The target is sigma-70 region 2 from Sphingobacterium spiritivorum.

Target sequence: MPKETDYNTLSDQQLMILIGQDDYAGFTALYLRHIQELIQYARRLHTDEEESNDFVQEVFASLWMRRHELNLDTPLAWLYMSVRKQMLHSLRKTKKQRQIH

Starting nanobody, numbered sequentially along the chain: EVQLQASGGGLVQAGGSLRLSCAASRSLFRFAPFGWYRQAPGKQRELVASILGIGITYYPDSVKGRFAISRDNAENTVYLQMNSLKPEDTAVYYCNTKDYNRRDFWGQGTQVTVSS

The two are predicted to dock like this:
């Protein structure tokens, strides 16, 4: 059976095109390519390991859920910006919750 | 270098349940994805469940709502809970993971047979 795609050779933009066509293997490839750097970035912004994992999880889940609407010129930049947005949102919620303690 | 051991297959009546296990021989990189695949006689191997290291899961429509994948990172083990089994679920089931270099590692298959 010929495999049409070696995902490891595709650019992030090419992967996003396939992801927009419901290609879960393409999504997994993008995830593997960037997951460690994104987690490391999130942990530099925020010291709680579990929350850092949650930020990155939400970003990838959002990318998959919105795959039919997203048209990203720079997918990696979007991933980093989205992690930052999740962290900022979490800090706002944590500040409110700490007022009770 | 990673060895995967799949177990839990067997014979079950339609409507029944089975739980497959896949144990890794060593700690995997933290965000390794796992997949369960199946291959029936004369058919191509197909993905039936996937779980990413961050917990995102995926199921094709043929099993969605009936199968559930989960992982226990402390035990380096991945599970496939199969409910409401049908004769068409009869296949050899394989577990799979990938390393940092995106190389695939496959376990030995475990036979699942669903009788009507």
């Amino acid at each position: 059976m010929p495999k049409e795609t070696d995902y490891n050779t595709l650019s992030d933009q090419q992967l996003m095109i396939l992801i927009g066509q419901d290609d879960y293997a393409g999504f997994t490839a993008l995830y593997l390519r960037h997951i460690q750097e994104l987690i490391q970035y999130a942990r530099r912004l925020h010291t709680d390991e579990e929350e850092s994992n949650d930020f990155v999880q939400e970003v990838f889940a959002s990318l998959w859920m919105r795959r039919h609407e997203l048209n990203l010129d720079t997918p990696l930049a979007w991933l980093y910006m989205s992690v930052r947005k999740q962290m900022l949102h979490s800090l706002r919620k944590t500040k409110k919750q700490r007022q009770i303690h | 270098e990673v060895q995967l051991q799949a177990s839990g297959g067997g014979l079950v009546q339609a409507g029944g349940s089975l739980r497959l296990s896949c144990a890794a021989s060593r700690s995997l990189f933290r965000f390794a994805p796992f997949g369960w695949y199946r291959q029936a006689p004369g058919k191509q191997r197909e993905l039936v469940a996937s779980i990413l290291g961050i917990g995102i899961t995926y199921y094709p429509d043929s099993v969605k709502g009936r199968f559930a994948i989960s992982r226990d990172n402390a035990e380096n083990t991945v599970y496939l809970q199969m409910n409401s089994l049908k004769p068409e679920d009869t296949a050899v089931y394989y577990c799979n993971t990938k390393d940092y270099n995106r190389r695939d590692f496959w376990g030995q298959g475990t036979q699942v047979t669903v009788s009507s």

All structures here are computed, so every effect on binding is a prediction, not a measurement.

If the binder is given F31→I in CDR1 with L52→A and G53→Y in CDR2, it is predicted to bind the target far worse. All three original residues meet the target's Y31: F31 and G53 through backbone hydrogen bonds, L52 through packing. F31 also rests against target I35 and I39. The variant cannot be placed reliably, but shrinking two hydrophobic side chains while adding a ring at a glycine plausibly spoils the fit. The starting design remains the template, the best design so far and the basis of the next variant.

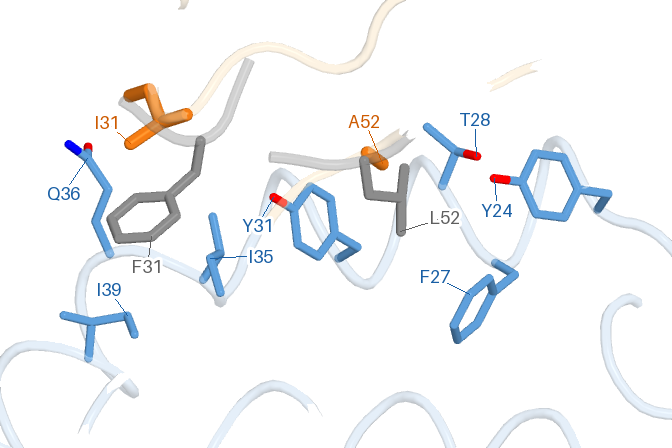
F31→I and L52→A, laid onto the template's pose near target Y31, I35 and I39, with old side chains gray, new ones orange and target residues blue. Dashes in these pictures mark polar contacts in a single prediction; the description keeps to bonds found in a majority of the models.

For Y58→R in CDR2, the predicted binding outlook is negative. The binder's Y58 lies against target Y24, and with arginine there is no dependable pose. A flexible, charged side chain may be a poor substitute for a ring beside another ring. The template keeps Y58.

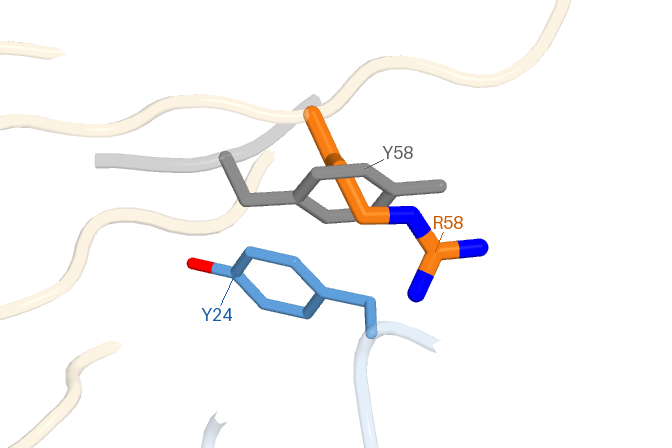
Y58→R beside target Y24.

Swap in F31→R and G53→R, and the nanobody is predicted to end up a far weaker binder. These mutations put positive charges at two positions that hydrogen-bond to target Y31 and remove the ring that covers target I35 and I39. No convincing complex emerges. The cost of burying charge is a reasonable explanation, though neither mutation is tested alone, and both are dropped.

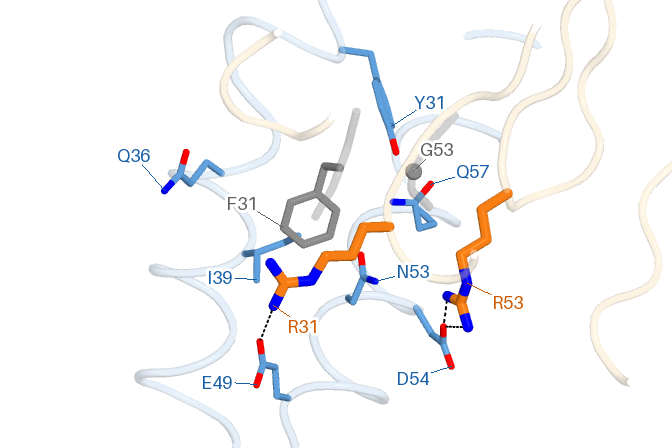
F31→R and G53→R with target Y31, I39 and Q57.

Here L52→R, in CDR2, sharply lowers predicted binding. Leucine offers a nonpolar surface to the ring of target Y31, whereas arginine is longer and needs water or polar partners. The variant's position on the target is uncertain, but this single change suggests that the site prefers a hydrophobic side chain. L52 stays.

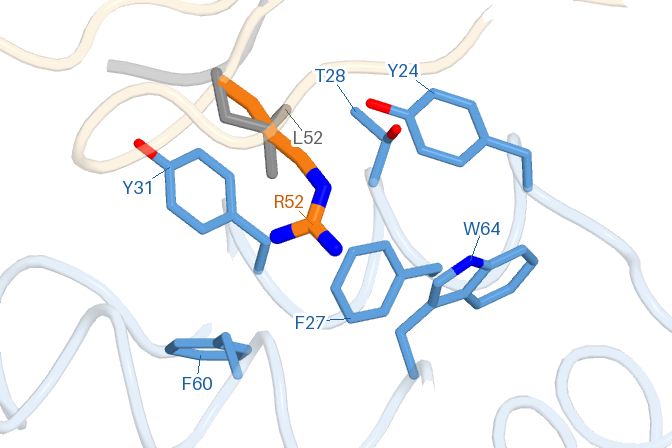
L52→R, laid onto the template's pose near target F27, T28 and Y31.

Following R30→S in CDR1, I54→N in CDR2 and Y100→F in CDR3, the binder is expected to hold the target more weakly. S30 gives up a salt bridge to target E49, escapes the like charge of target R43 and makes a backbone hydrogen bond to target Q57. N54 leaves target Y31 and contacts Q57 and A61. F100 packs against target I35 and Q36 but, lacking a hydroxyl, loses the hydrogen bond to Q36. Any of these losses could matter, and the template is unchanged.

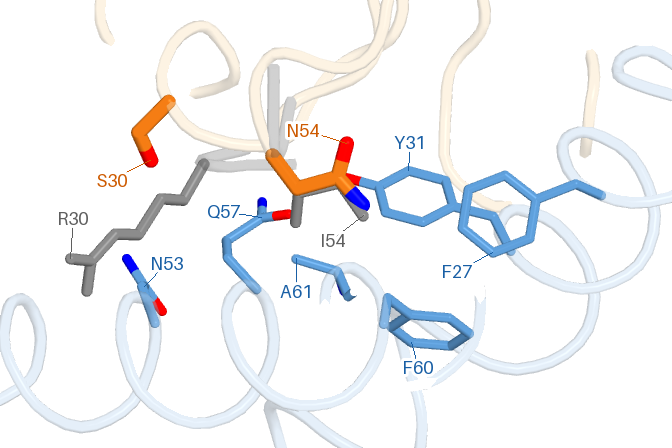
I54→N and R30→S near target Y31, Q57 and A61, with the old binder laid onto the new pose.

The modeled complex suggests that S50→T with I56→V, both in CDR2, loosens binding relative to the template. T50 still touches target Y24 but loses serine's hydrogen bond to it. The shorter V56 keeps target A61 and picks up Y24 and W64, yet no longer reaches F27 and F60. The new contacts apparently do not repay the old ones, so even these conservative mutations are set aside.

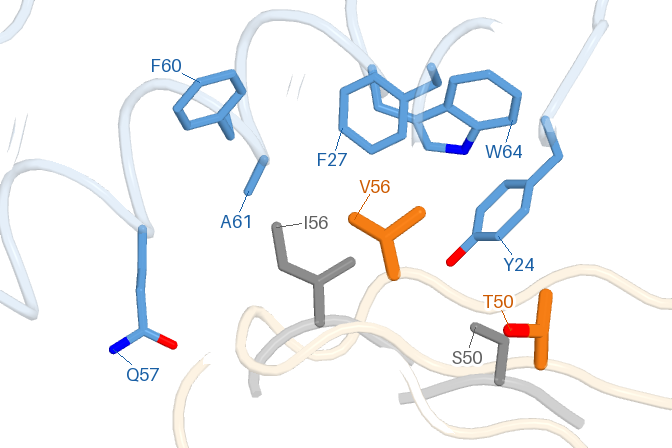
I56→V and S50→T among target Y24, F27, F60 and W64.

If the binder receives I54→L in CDR2 and K98→R in CDR3, it is predicted to bind worse. R98 lies against target L32 just as lysine does. The clearer change is at L54, which abandons target Y31 for I35 and V56 and moves its backbone hydrogen bond to Q57. That rearrangement may contribute, but the two mutations cannot be separated, and neither is kept.

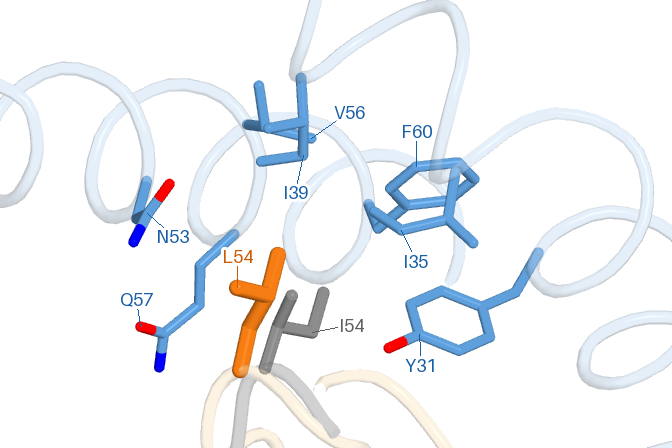
I54→L near target Y31, I35, V56 and Q57.

The computed binding outlook for I54→F is roughly neutral. Phenylalanine gives up isoleucine's packing against target Y31 and Q57, and its backbone hydrogen bond goes to Q57 instead of Y31. The contacts do not explain why this costs so little, although the side chain does remain hydrophobic. With no gain, the template retains I54.

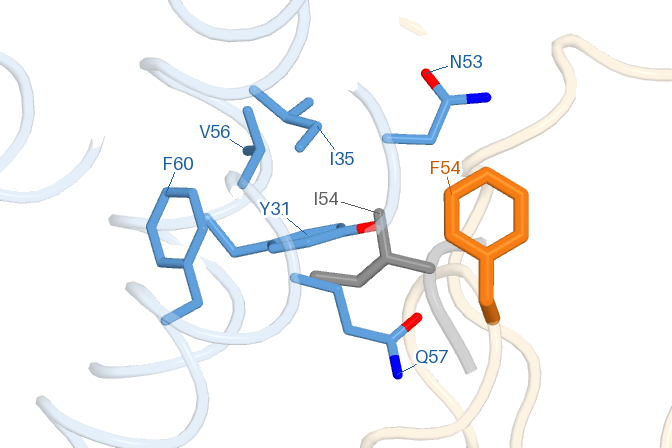
I54→F near target Y31, Q57 and F60.

Swap in F31→P, in CDR1, and the result is a weaker binder in the prediction. Proline preserves the backbone hydrogen bond to target Y31 and the contact with I35, and it touches Q57, but it falls short of I39. Elsewhere, binder P33 loses target T28 and binder I54 stops packing against Y31, while binder I56 gains W64. The larger ring seems better suited to this hydrophobic patch, and F31 stays.

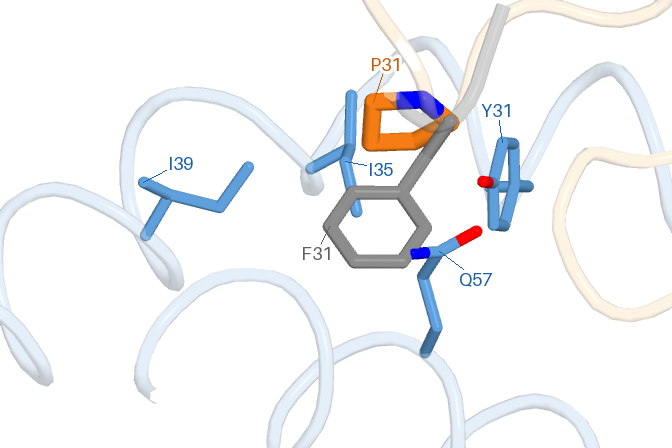
F31→P near target Y31, I35 and I39, with the old binder laid onto the new pose.

Here P33→E, in CDR1, raises predicted binding. Proline touches target T28 and L32, and glutamate keeps only T28, so the gains appear elsewhere, in CDR3. Binder N101 forms a backbone hydrogen bond to target N8, while binder R102 meets Y7, hydrogen-bonds to T28 and no longer sits near the positive charge of target R33. Binder K98 loses its contact with L32. The glutamate may help indirectly by letting the neighboring loop settle differently. This variant becomes the template.

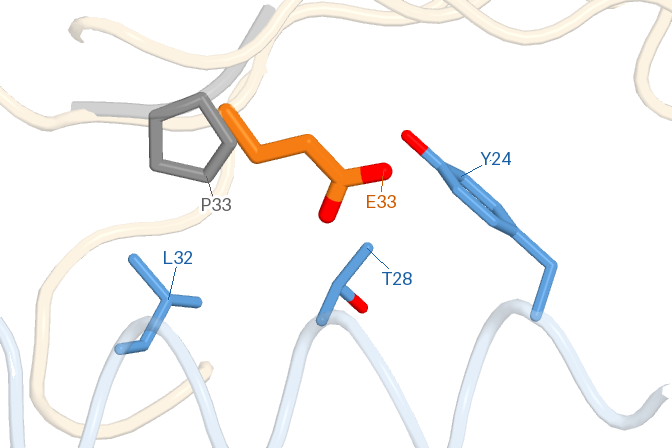
P33→E with target Y24, T28 and L32.

Following R30→H and F31→T in CDR1 and I54→L in CDR2, the binder is predicted to bind far more weakly. Position 30 only grazes the target before and after. T31, however, has no lasting contact where phenylalanine engages target Y31, I35 and I39, and L54 leaves Y31 and F60 to lie against Q57 and E58. The whole binder shifts, and its A32 picks up target Y31 as its G53 lets go. Losing the ring at 31 is a plausible contributor. None of the three is carried forward.

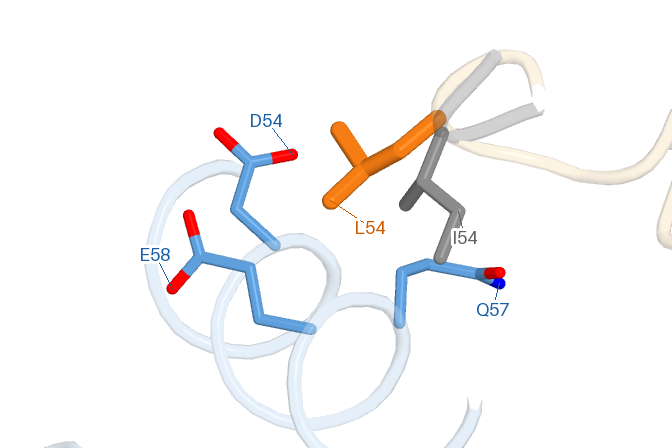
I54→L near target D54, Q57 and E58, with the old binder laid onto the new pose.

Modeling suggests that I54→E greatly loosens binding compared with the template. In this template, binder I54 packs against target Y31, Q57 and F60, and the glutamate variant finds no reliable pose. A carboxylate is probably costly while the position is held against aromatic rings. The mutation is not adopted.

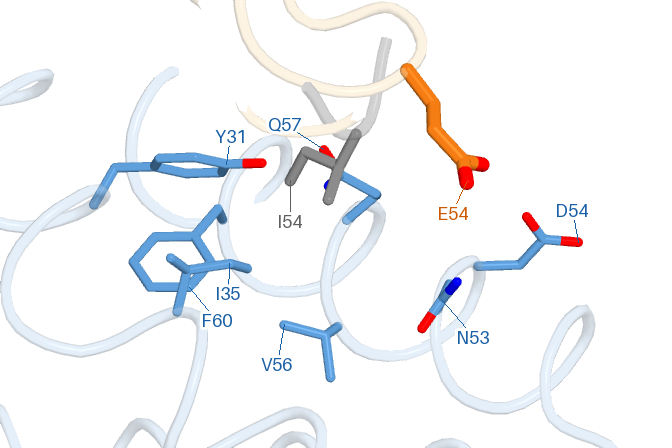
I54→E near target Y31, Q57 and F60.

If the binder is given I56→T in CDR2, it is expected to bind far worse. Isoleucine sits on the nonpolar side chains of target F60 and A61, and with threonine the complex is no longer well defined. Threonine is branched like isoleucine but smaller and polar, so the site appears to need hydrophobic bulk, consistent with the earlier valine variant. I56 stays.

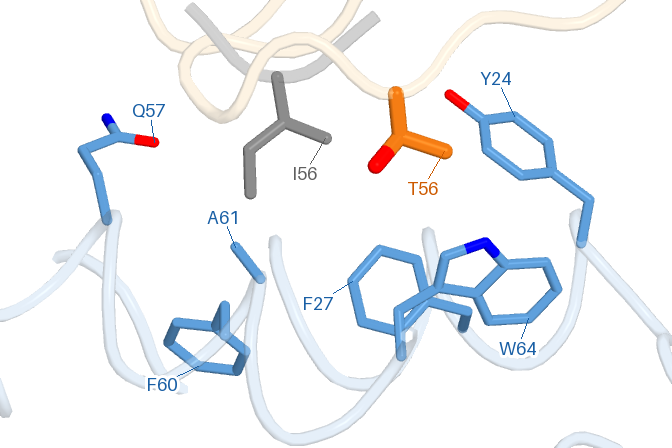
I56→T among target F27, F60, A61 and W64.

For F31→L in CDR1 with N101→G in CDR3, the predicted binding outlook is strongly negative. L31 holds on to target Y31 and I35 but misses I39. G101 loses the backbone hydrogen bond to target N8, its neighbor R102 releases Y7 and T28, and binder Y58 parts from W64. Glycine may make CDR3 too flexible, though its share of the loss is unknown. The template keeps both original residues.

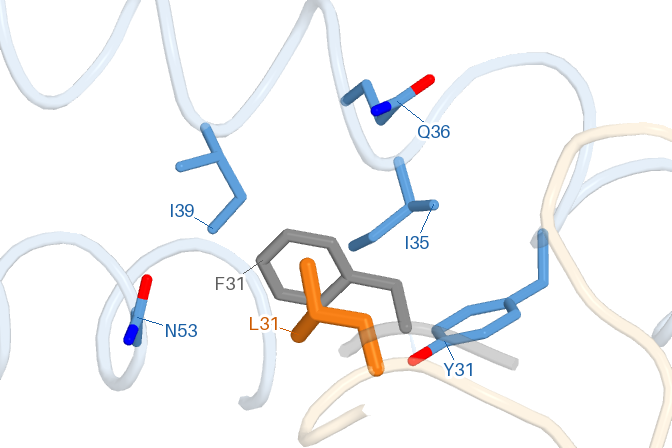
F31→L beside target Y31, I35 and I39.

Swap in G55→R in CDR2 and R102→Q in CDR3, and the nanobody is expected to end up a stronger binder. Where glycine merely brushes target Q57, R55 forms a salt bridge with target E58 and a hydrogen bond to the backbone of D54. Q102 trades target Y7 and T28 for a hydrogen bond to N8 and packing against L32, keeping A29. Meanwhile, binder L52 gains target Y24 and F27, and binder I54 comes away from Y31 and F60. Matching an acidic patch with arginine is an appealing explanation, but the gain belongs to the pair. Both enter the template.

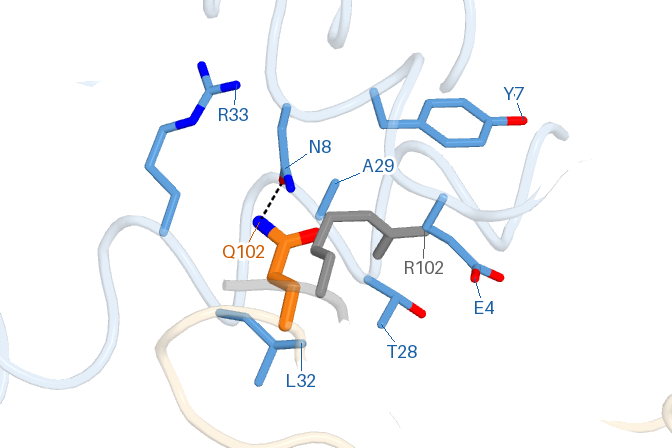
R102→Q with target Y7, N8, T28, A29 and L32.

Here I54→E with Q102→R keeps predicted binding about steady. E54 retains the backbone hydrogen bond to target Q57 but loses the packing there, and R102 keeps glutamine's contacts with target N8, A29 and L32. Compare the large loss from I54→E earlier: position 54 has since left the target's aromatic rings, which may be why a charge is now tolerated. The template is unchanged.

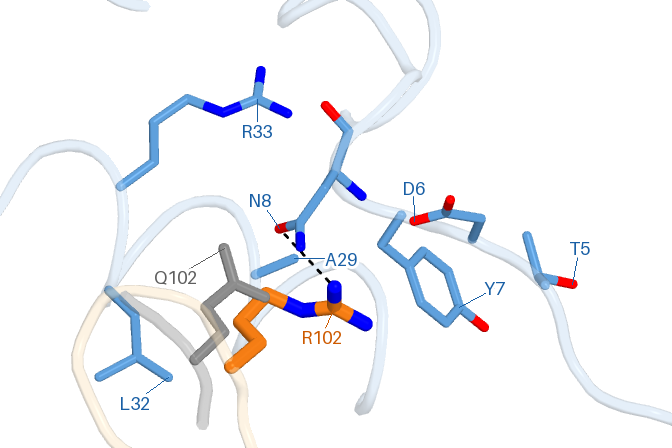
Q102→R near target N8, A29 and L32.

Following L52→I in CDR2, the binder is predicted to bind about as strongly as before. Leucine touches target Y24, F27, T28 and Y31, while isoleucine keeps only Y31. The pose shifts, bringing binder F29 to target E49, E50 and N53, as binder R30 loses a salt bridge to E50 and binder F31 loses its hydrogen bond to Y31 and its contact with I35. The gains and losses may roughly cancel. The template retains L52.

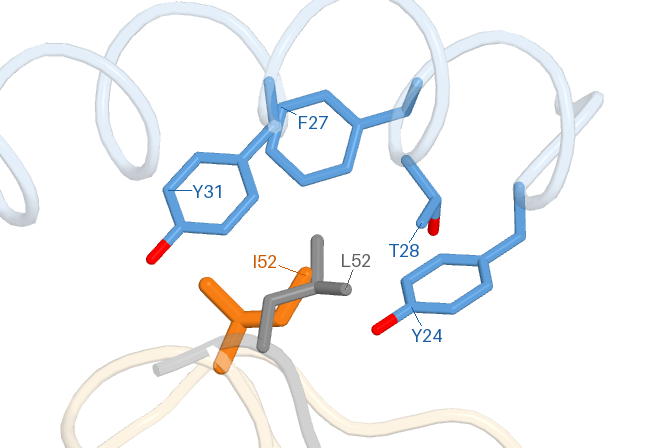
L52→I with target Y24, F27, T28 and Y31.

The modeled complex suggests that Y100→T, in CDR3, leaves binding much like the template's. The smaller threonine still touches target Q36 but not I35, and binder F31 loses Q57. Binder Q102 adds packing against target N8 and a hydrogen bond to the backbone of A29, which may compensate. The ring seems dispensable here, but without an improvement Y100 stays.

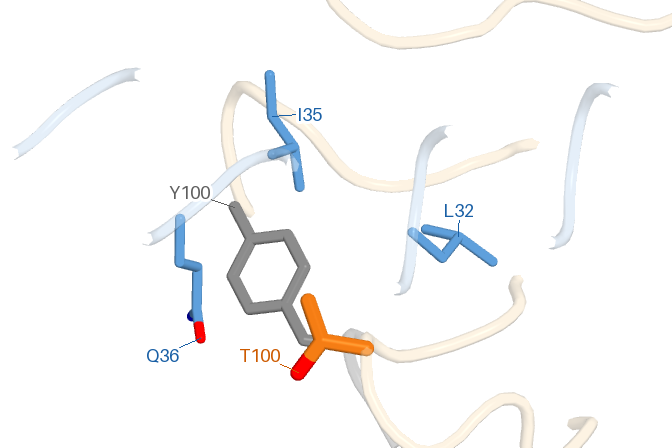
Y100→T beside target L32, I35 and Q36.

If the binder is given A32→P in CDR1 together with I54→E and Q102→R, it is predicted to bind the target better. Alanine makes no consistent contact, whereas P32 packs against target Y31 and L32. E54 only skims target Q57, and R102 lies against Y7 and A29 with a hydrogen bond to T28. The gain comes even though binder R30 loses its salt bridge to target E50 and binder F31 loses its bond to Y31 and its contact with I35. Because the other two mutations together are neutral on this same template, the comparison points to proline, which may add nonpolar contact while stiffening the loop. All three are carried forward.

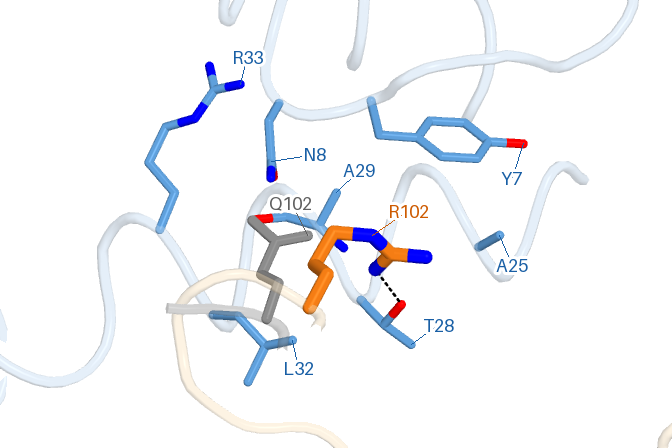
Q102→R with target Y7, T28 and A29.

This last variant is the best overall. It differs from the start by A32→P, P33→E, I54→E and G55→R, and it is predicted to bind far better, with a confidently modeled interface.

Final sequence: EVQLQASGGGLVQAGGSLRLSCAASRSLFRFPEFGWYRQAPGKQRELVASILGERITYYPDSVKGRFAISRDNAENTVYLQMNSLKPEDTAVYYCNTKDYNRRDFWGQGTQVTVSS

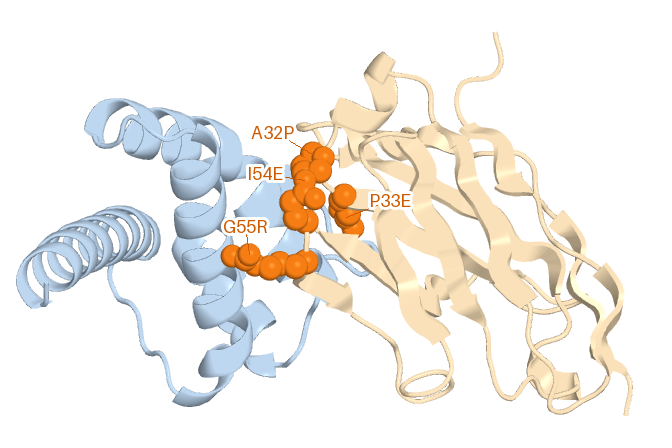
The whole final complex, with the target pale blue, the binder pale orange and the side chains that differ from the start as orange spheres.

The predictions favor a binder that covers this target's helical, aromatic face with a hydrophobic CDR2. Binder L52 rests on target F27, T28 and Y31, I56 on F27, F60 and A61, and the ring of Y58 on Y24 and W64. Target Y24 also takes a hydrogen bond from the binder's small S50 and packing from framework L47. In CDR1, the favored residues are proline at 32, against target Y31 and L32, and glutamate at 33, against T28.

Around this core, the models favor polar partners: binder R55 near the acidic target residues D54 and E58, N101 with its backbone bond to target N8, and a long hydrogen-bonding side chain, arginine or glutamine, at 102. Binder Y100 covers target L32, I35 and Q36, although threonine is tolerated there.

The predictions disfavor arginine at binder positions 52 and 58 and a small polar residue at 56. Every variant that replaces F31 or G53 also fares worse, though most carry other mutations and F31 loses some of its contacts in the final model. Position 54 depends on its surroundings: a charge appears acceptable there only once it no longer lies against the target's aromatic rings.